Designing a minibinder for an isochorismatase-like protein

The target is an isochorismatase-like domain-containing protein from Lactococcus, possibly just one domain of it: MTKALLVIDLQNGVGPLFEFEKIIQNINQRICEFREKAEPIIFIQHQSVGLAEGSEPWQFVSELAIKPDDIVIAKTQGNAFYKTELKQTLDNLGIDALEICGAQTEYCVDATVKAAYYAGYQISVTPNAFSTVDTQEFPASKINKFYWGMWSWLSESSPLV

The starting binder is a helical protein of 92 residues: RRSELLERYEAFFEEAEDAAEILYRLRDYNSFFREFYDFFRDVRERARDLYDRARDDGEDYDDELERYLTSLRLFIDFAVDVEAIYEYKERR

Folding the sequences together gives this model.
């Protein structure tokens, strides 16, 4: 089982993320652990009207422990596999398991987790290393909790019966 | 804008009722689904109250309706995803 860490959309214009300081610390710790084992790390960078390539909002947050030689894959849709080099990059690295973290929980993280699962990867989501923005009607804490529950259920081998 | 918004809400309530049935059926499968079902029920009740007030009272609610409609679509999408996962796992 060859595993890669997938770090999704930790960019200046993505947020403000609920508990950002906590989740960025957890993400950087996991990056450090993957580097120590020489396991691949892939950074995903979203592009959209509000995240134009080269703009300040598009840039990675300064807190992120990314290095100049790290693999970065640009995307324009929530699903990081859709019309990107991600599948080919993973094939070239011989990856069959993905650990996923980043933002936003209910959008790009969820879309990518599900795409990876149905494509046959073993998936896990880094605990306490994903988040989204608060809304009055649906607090980020609830979104994070409910999506964590769903992803945990998704990765279980057991039948529901 | 307002007529279109209220029409979207009427369609929303149909979808929300279908989503509530999915979540009810699976609510005891694990603790997260039960908590989500209870939360979704409370949110649906607030949305209906907001819709009724907006229908009766006027424009002061349009921006609130848009924000709330966006949030509630997430609940519906979550329920649909849960059902899709259930069906996938049942076939295995």

The site centers on a target helix bearing Lys142, Lys145, Phe146, Met150 and Trp153, with Glu137 and Phe138 in an adjoining loop and Lys114, Tyr117 and Tyr118 on another helix. The binder meets it mainly through its second and third helices. Residues numbered above 100 are always the target's.

Binding outcomes here are judged from predicted structures, so both are computed rather than measured. Each mutant is built on and compared with the baseline, the best design so far.

What happens when binder helix 2 takes Phe36 to Val and Phe39 to Asp? Predicted affinity stays about level. Val36 still touches target Phe146. Asp39 gives up Phe138 but forms a salt bridge with Lys142, while binder Glu35 loses its own bridge to that lysine. One ion pair may simply be replacing another, and the baseline stands.

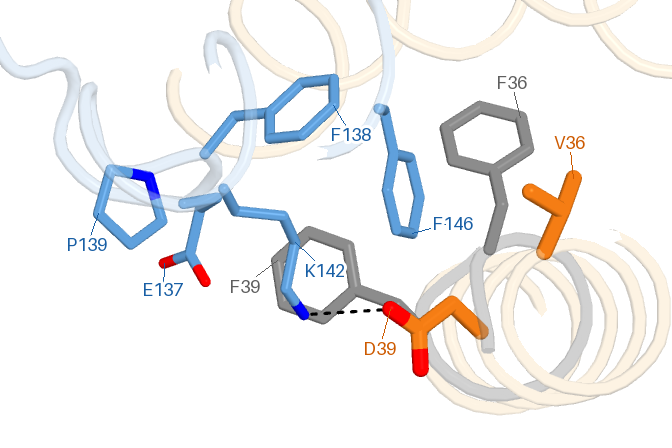
Phe36 to Val and Phe39 to Asp near target Phe138, Lys142 and Phe146, with old side chains gray, new ones orange and target residues blue. Each close-up shows one of several predicted models, with close polar atoms joined by dashes; the discussion ignores those that don't recur across predictions.

What if Phe36 to Val is paired with Phe32 to Val, also in helix 2? The modelled interaction gets much stronger. Val32 keeps target Lys145 and Gly149 and trades Trp148 for Phe146, which Val36 also touches. Binder Asn30 now reaches Trp153. Smaller hydrophobic side chains may let the helices settle together, though neither substitution is tested alone. Both valines enter the baseline.

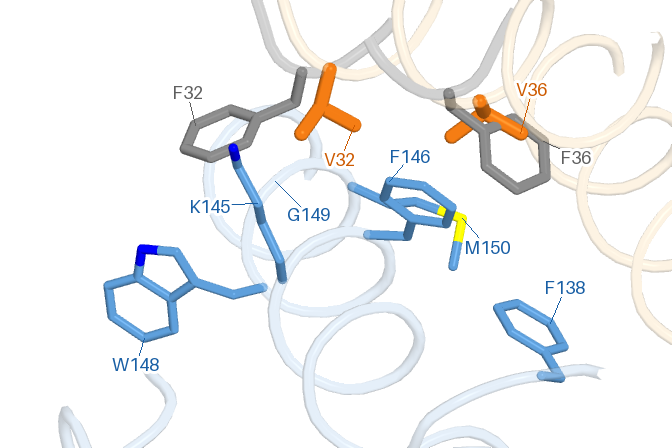
Phe32 to Val and Phe36 to Val beside target Lys145, Phe146, Trp148 and Gly149.

How do Leu74 to Pro and Lys89 to Gln, both in helix 3, fare? The calculation strongly disfavors them. Pro74 hydrogen bonds through its backbone to target Tyr147 but loses leucine's contacts with Glu106 and Phe138, and proline tends to distort helices. Gln89 bonds to Tyr117 and Ser157, abandoning lysine's hydrogen bonds to the backbone of Trp153, Leu154 and Glu156. Either substitution could be responsible.

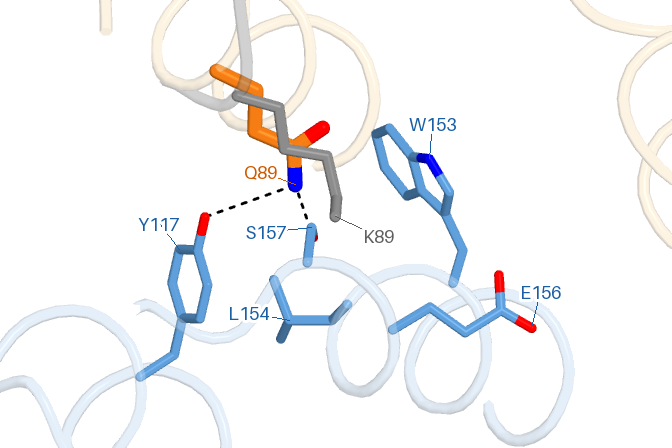
Lys89 to Gln with target Tyr117, Trp153, Leu154, Glu156 and Ser157.

What follows from Glu35 to Arg with Phe40 to Gln in helix 2? A large predicted loss results, and the binder docks differently. Glu35 forms salt bridges with target Lys142 and Lys145, whereas Arg35 ends up against Tyr107. Gln40 only grazes Met150, and Phe40 has no consistent target contact to lose. Repulsion between arginine and the two lysines is a plausible cause.

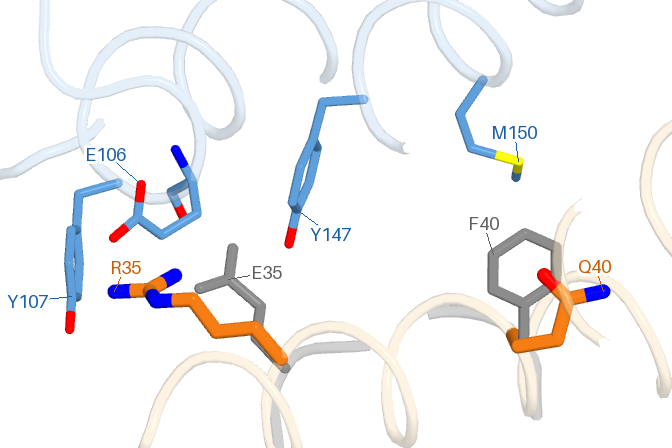
Glu35 to Arg and Phe40 to Gln near target Tyr107 and Met150, with the old binder laid onto the new pose.

What about Asn30 to Gln in the loop before helix 2, Phe33 to Gly and Phe39 to Thr within that helix, and Tyr88 to Phe in helix 3? Predicted affinity falls sharply, and the binder shifts. Gln30 loses asparagine's hydrogen bond to the target Gly149 backbone and its contact with Trp153. Gly33 cannot cover Met150 and Trp153, Thr39 retains only Lys142, and Phe88 slips off Tyr118. The damage is too widespread to assign to one substitution.

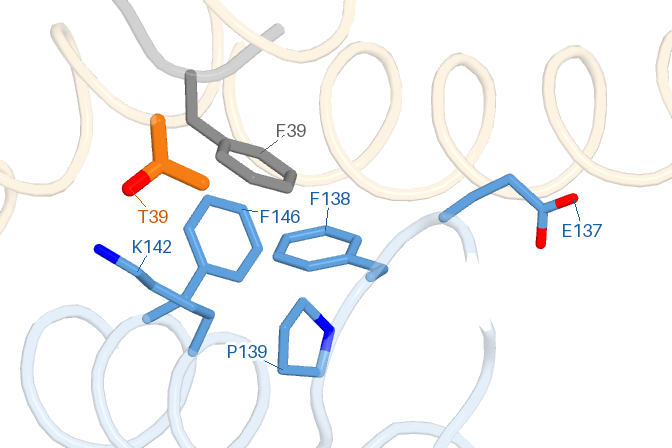
Phe39 to Thr beside target Phe138, Pro139, Lys142 and Phe146.

How does helix 3 respond to Arg67 to Lys and Lys89 to Tyr? The predicted effect is negative. Lys67 still touches target Glu137 but lacks arginine's salt bridge, despite carrying the same charge. Tyr89 rests against Ser157 without lysine's bonds to the target backbone. Both positions lose polar interactions, which probably explains the decline.

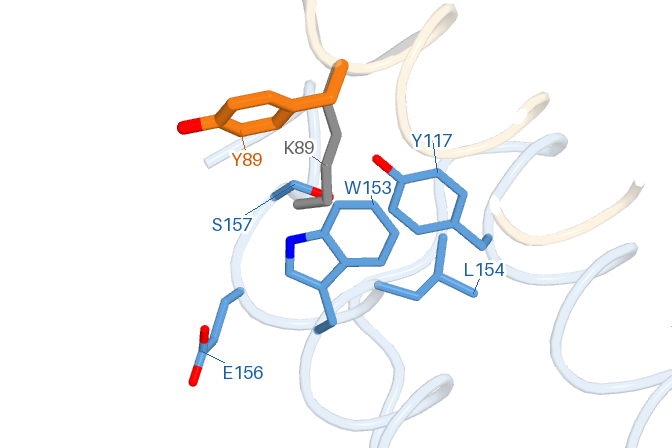
Lys89 to Tyr with target Trp153, Leu154, Glu156 and Ser157.

What comes of Glu35 to Trp in helix 2 with Val82 to Gln in helix 3? This mutant is heavily disfavored by the calculation, which finds no reliable binding arrangement. New contacts therefore cannot be read. Tryptophan removes the charge facing target Lys142 and Lys145, and glutamine puts a polar group where valine meets Met150 and Trp153, so both are plausible liabilities.

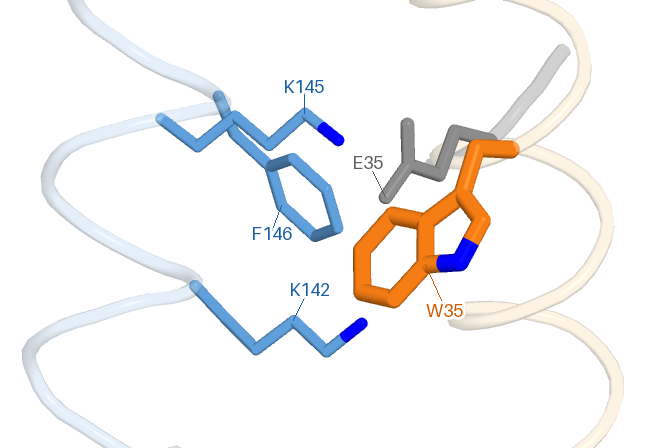
Glu35 to Trp near target Lys142, Lys145 and Phe146, with the mutant laid onto the baseline's pose.

What is the effect of Val32 to Ile and Val43 to Asp in helix 2, plus Arg67 to Lys and Leu74 to Glu in helix 3? The modelled interaction gets much weaker. Ile32 keeps valine's partners, and position 43 still only brushes target Glu137. Lys67 again lacks the salt bridge, while Glu74 keeps Phe138 but loses Glu106. Adding acids near two target glutamates may be unfavorable, and binder Lys89 also loses some hydrogen bonds.

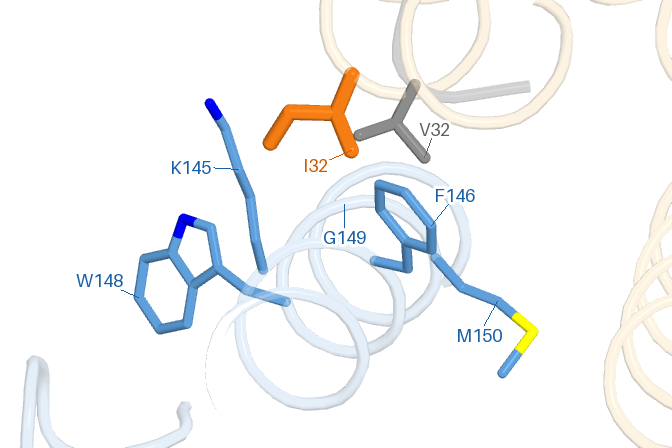
Val32 to Ile beside target Lys145, Phe146 and Gly149.

Where do Tyr29 to Phe in helix 1, Phe33 to Met and Phe39 to Tyr in helix 2, and Lys89 to Tyr in helix 3 lead? They bring a large predicted loss. Phe29 stays on target Trp153, and Tyr39 adds a hydrogen bond to the Glu137 backbone. However, Met33 leaves Met150 and Trp153, Tyr89 holds only Trp153, and binder Asn30 lets go of Gly149 and Trp153. The grip around the tryptophan appears to loosen.

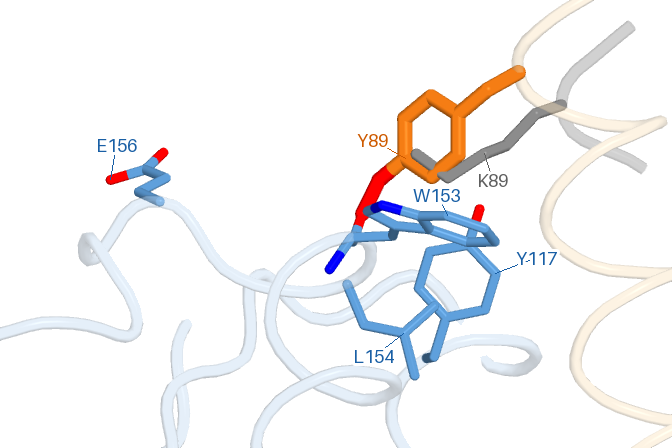
Lys89 to Tyr with target Trp153, Leu154 and Glu156.

And Phe39 to Tyr combined with Asp28 to Trp in helix 1? The calculation shows essentially no change, so neither is kept. Position 28 makes no lasting target contact with either side chain. Tyr39 loses target Pro139 but preserves Phe138, Lys142 and Phe146. This suggests that the previous mutant's loss arises mainly from its other substitutions.

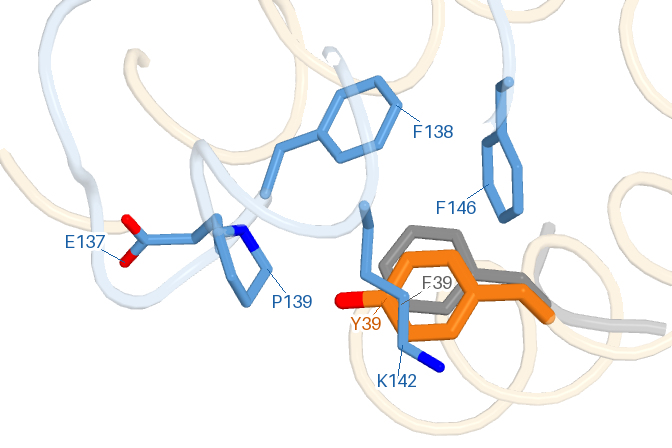
Phe39 to Tyr beside target Phe138, Pro139, Lys142 and Phe146.

What do Asn30 to Phe in the loop and Phe40 to Arg in helix 2 do? Predicted affinity decreases. Phe30 spreads across target Gly149, Ser152, Trp153 and Glu156, but forfeits the hydrogen bond to Gly149. Binder Val32 loses Lys145 and Phe33 loses Met150, so the ring may displace its neighbors. Arg40 stays off the target, though it could affect the binder's fold.

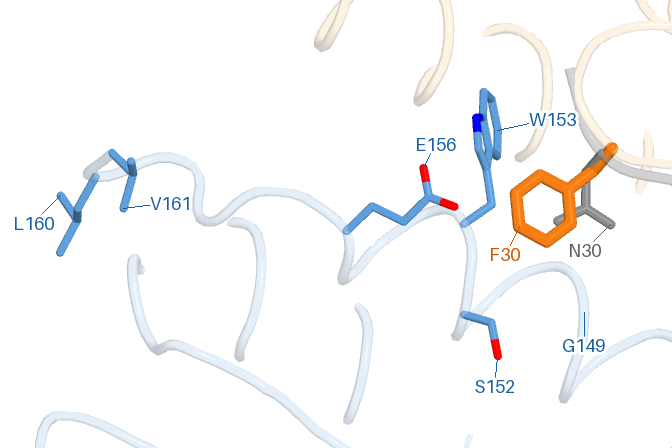
Asn30 to Phe with target Gly149, Ser152, Trp153 and Glu156.

How about Val36 to Ile in helix 2 with Tyr68 to Ser in helix 3? The modelled interaction weakens. Ile36 still meets target Phe146, while the short Ser68 scarcely reaches Glu137. Binder Tyr29 gains hydrogen bonds to Trp153 and Glu156, but Asn30 loses Gly149 and Trp153. Either extra bulk at 36 or the missing ring at 68 could be unsettling the fit.

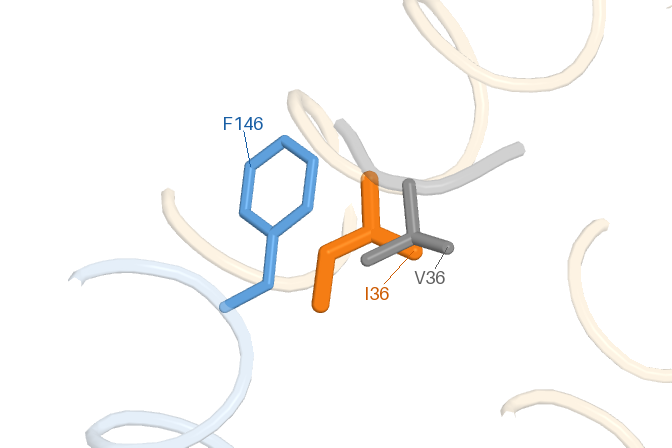
Val36 to Ile against target Phe146.

What results from Tyr29 to Glu in helix 1, Asp42 to Ala in helix 2 and Phe75 to Met in helix 3? Predicted affinity increases. Glu29 stays against target Trp153 and hydrogen bonds to it through its own backbone. Position 42 remains off the interface. Met75 reaches Phe138 and Phe146, where the baseline's Phe75 has no stable contact, perhaps because a flexible chain fits better among the rings. Although binder Lys89 loses Leu154, the three substitutions succeed as a group and join the baseline.

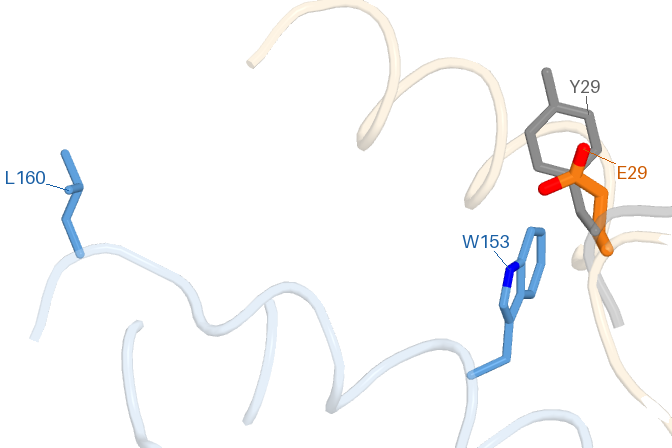
Tyr29 to Glu near target Trp153 and Leu160.

What if helix 3 takes Phe78 to Met and Lys89 to Gln? The predicted effect is strongly negative. Met78 keeps target Phe146 and Tyr147 but loses Met150. Gln89 again bonds to Tyr117 and Ser157 in place of the Trp153 backbone, and binder Glu29 and Asn30 both leave Trp153. Thinner packing and the lost lysine bond may both contribute.

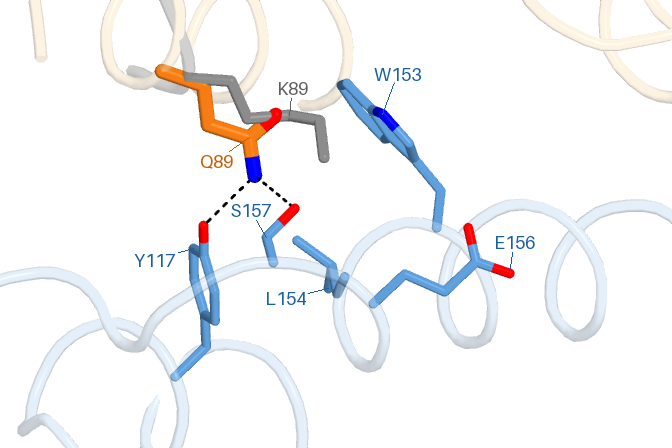
Lys89 to Gln with target Tyr117, Trp153 and Ser157.

What happens with Arg46 to Lys in helix 2, Ser71 to Ala and Tyr88 to His in helix 3, and Arg92 to Gln at the C-terminus? The calculation favors this mutant, and all four are kept. Lys46 stays clear of the target. Ala71 retains target Phe138 but loses a hydrogen bond to the Glu137 backbone. His88 still lies against Tyr117 and Tyr118 and adds a hydrogen bond to Tyr117, while Gln92 gives up arginine's bonds to Tyr117 and Ser158. Histidine may be Tyr117's better partner, but the contacts do not clearly explain the gain.

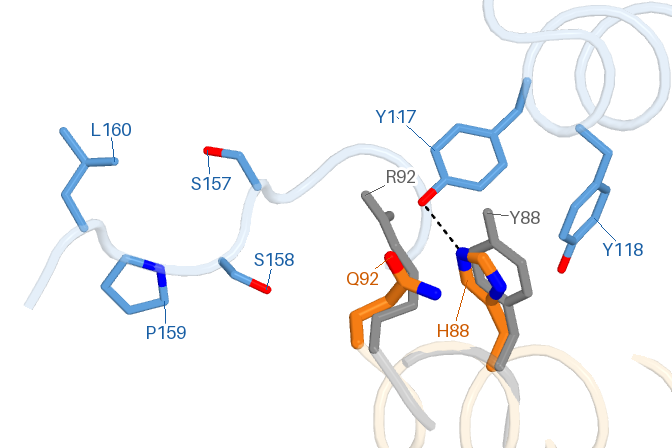
Tyr88 to His and Arg92 to Gln near target Tyr117, Tyr118, Ser158 and Pro159.

This mutant is the best overall, with a confidently modelled interface and predicted binding far stronger than at the start: RRSELLERYEAFFEEAEDAAEILYRLRDENSVFREVYDFFRAVREKARDLYDRARDDGEDYDDELERYLTALRLMIDFAVDVEAIYEHKERQ

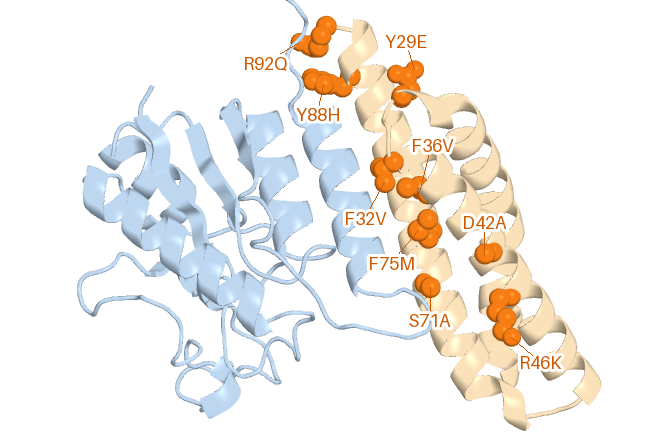
The final complex, with the target pale blue, the binder pale orange and side chains that differ from the start as orange spheres.

For this target, the predictions favor a hydrophobic center: compact valines at binder positions 32 and 36 against target Phe146, an aromatic ring at 39 and Met75 toward Phe138 and Phe146, and Phe33, Phe78, Val82 and Ile85 around Met150 and Trp153. Leu74 covers target Phe138, while position 39 shows some tolerance for Tyr or Asp.

Around this center they favor specific polar partners: binder Glu35 for target Lys142 and Lys145, Arg67 for Glu137, His88 for Tyr117, and Asn30 and Lys89 for the backbone at Gly149 and Trp153. Every mutant replacing Asn30, Phe33, Glu35, Arg67, Leu74 or Lys89 is disfavored, although always alongside other substitutions. On that evidence, avoid removing the acid at 35, putting proline or an acid at 74, or loosening the contacts around target Trp153.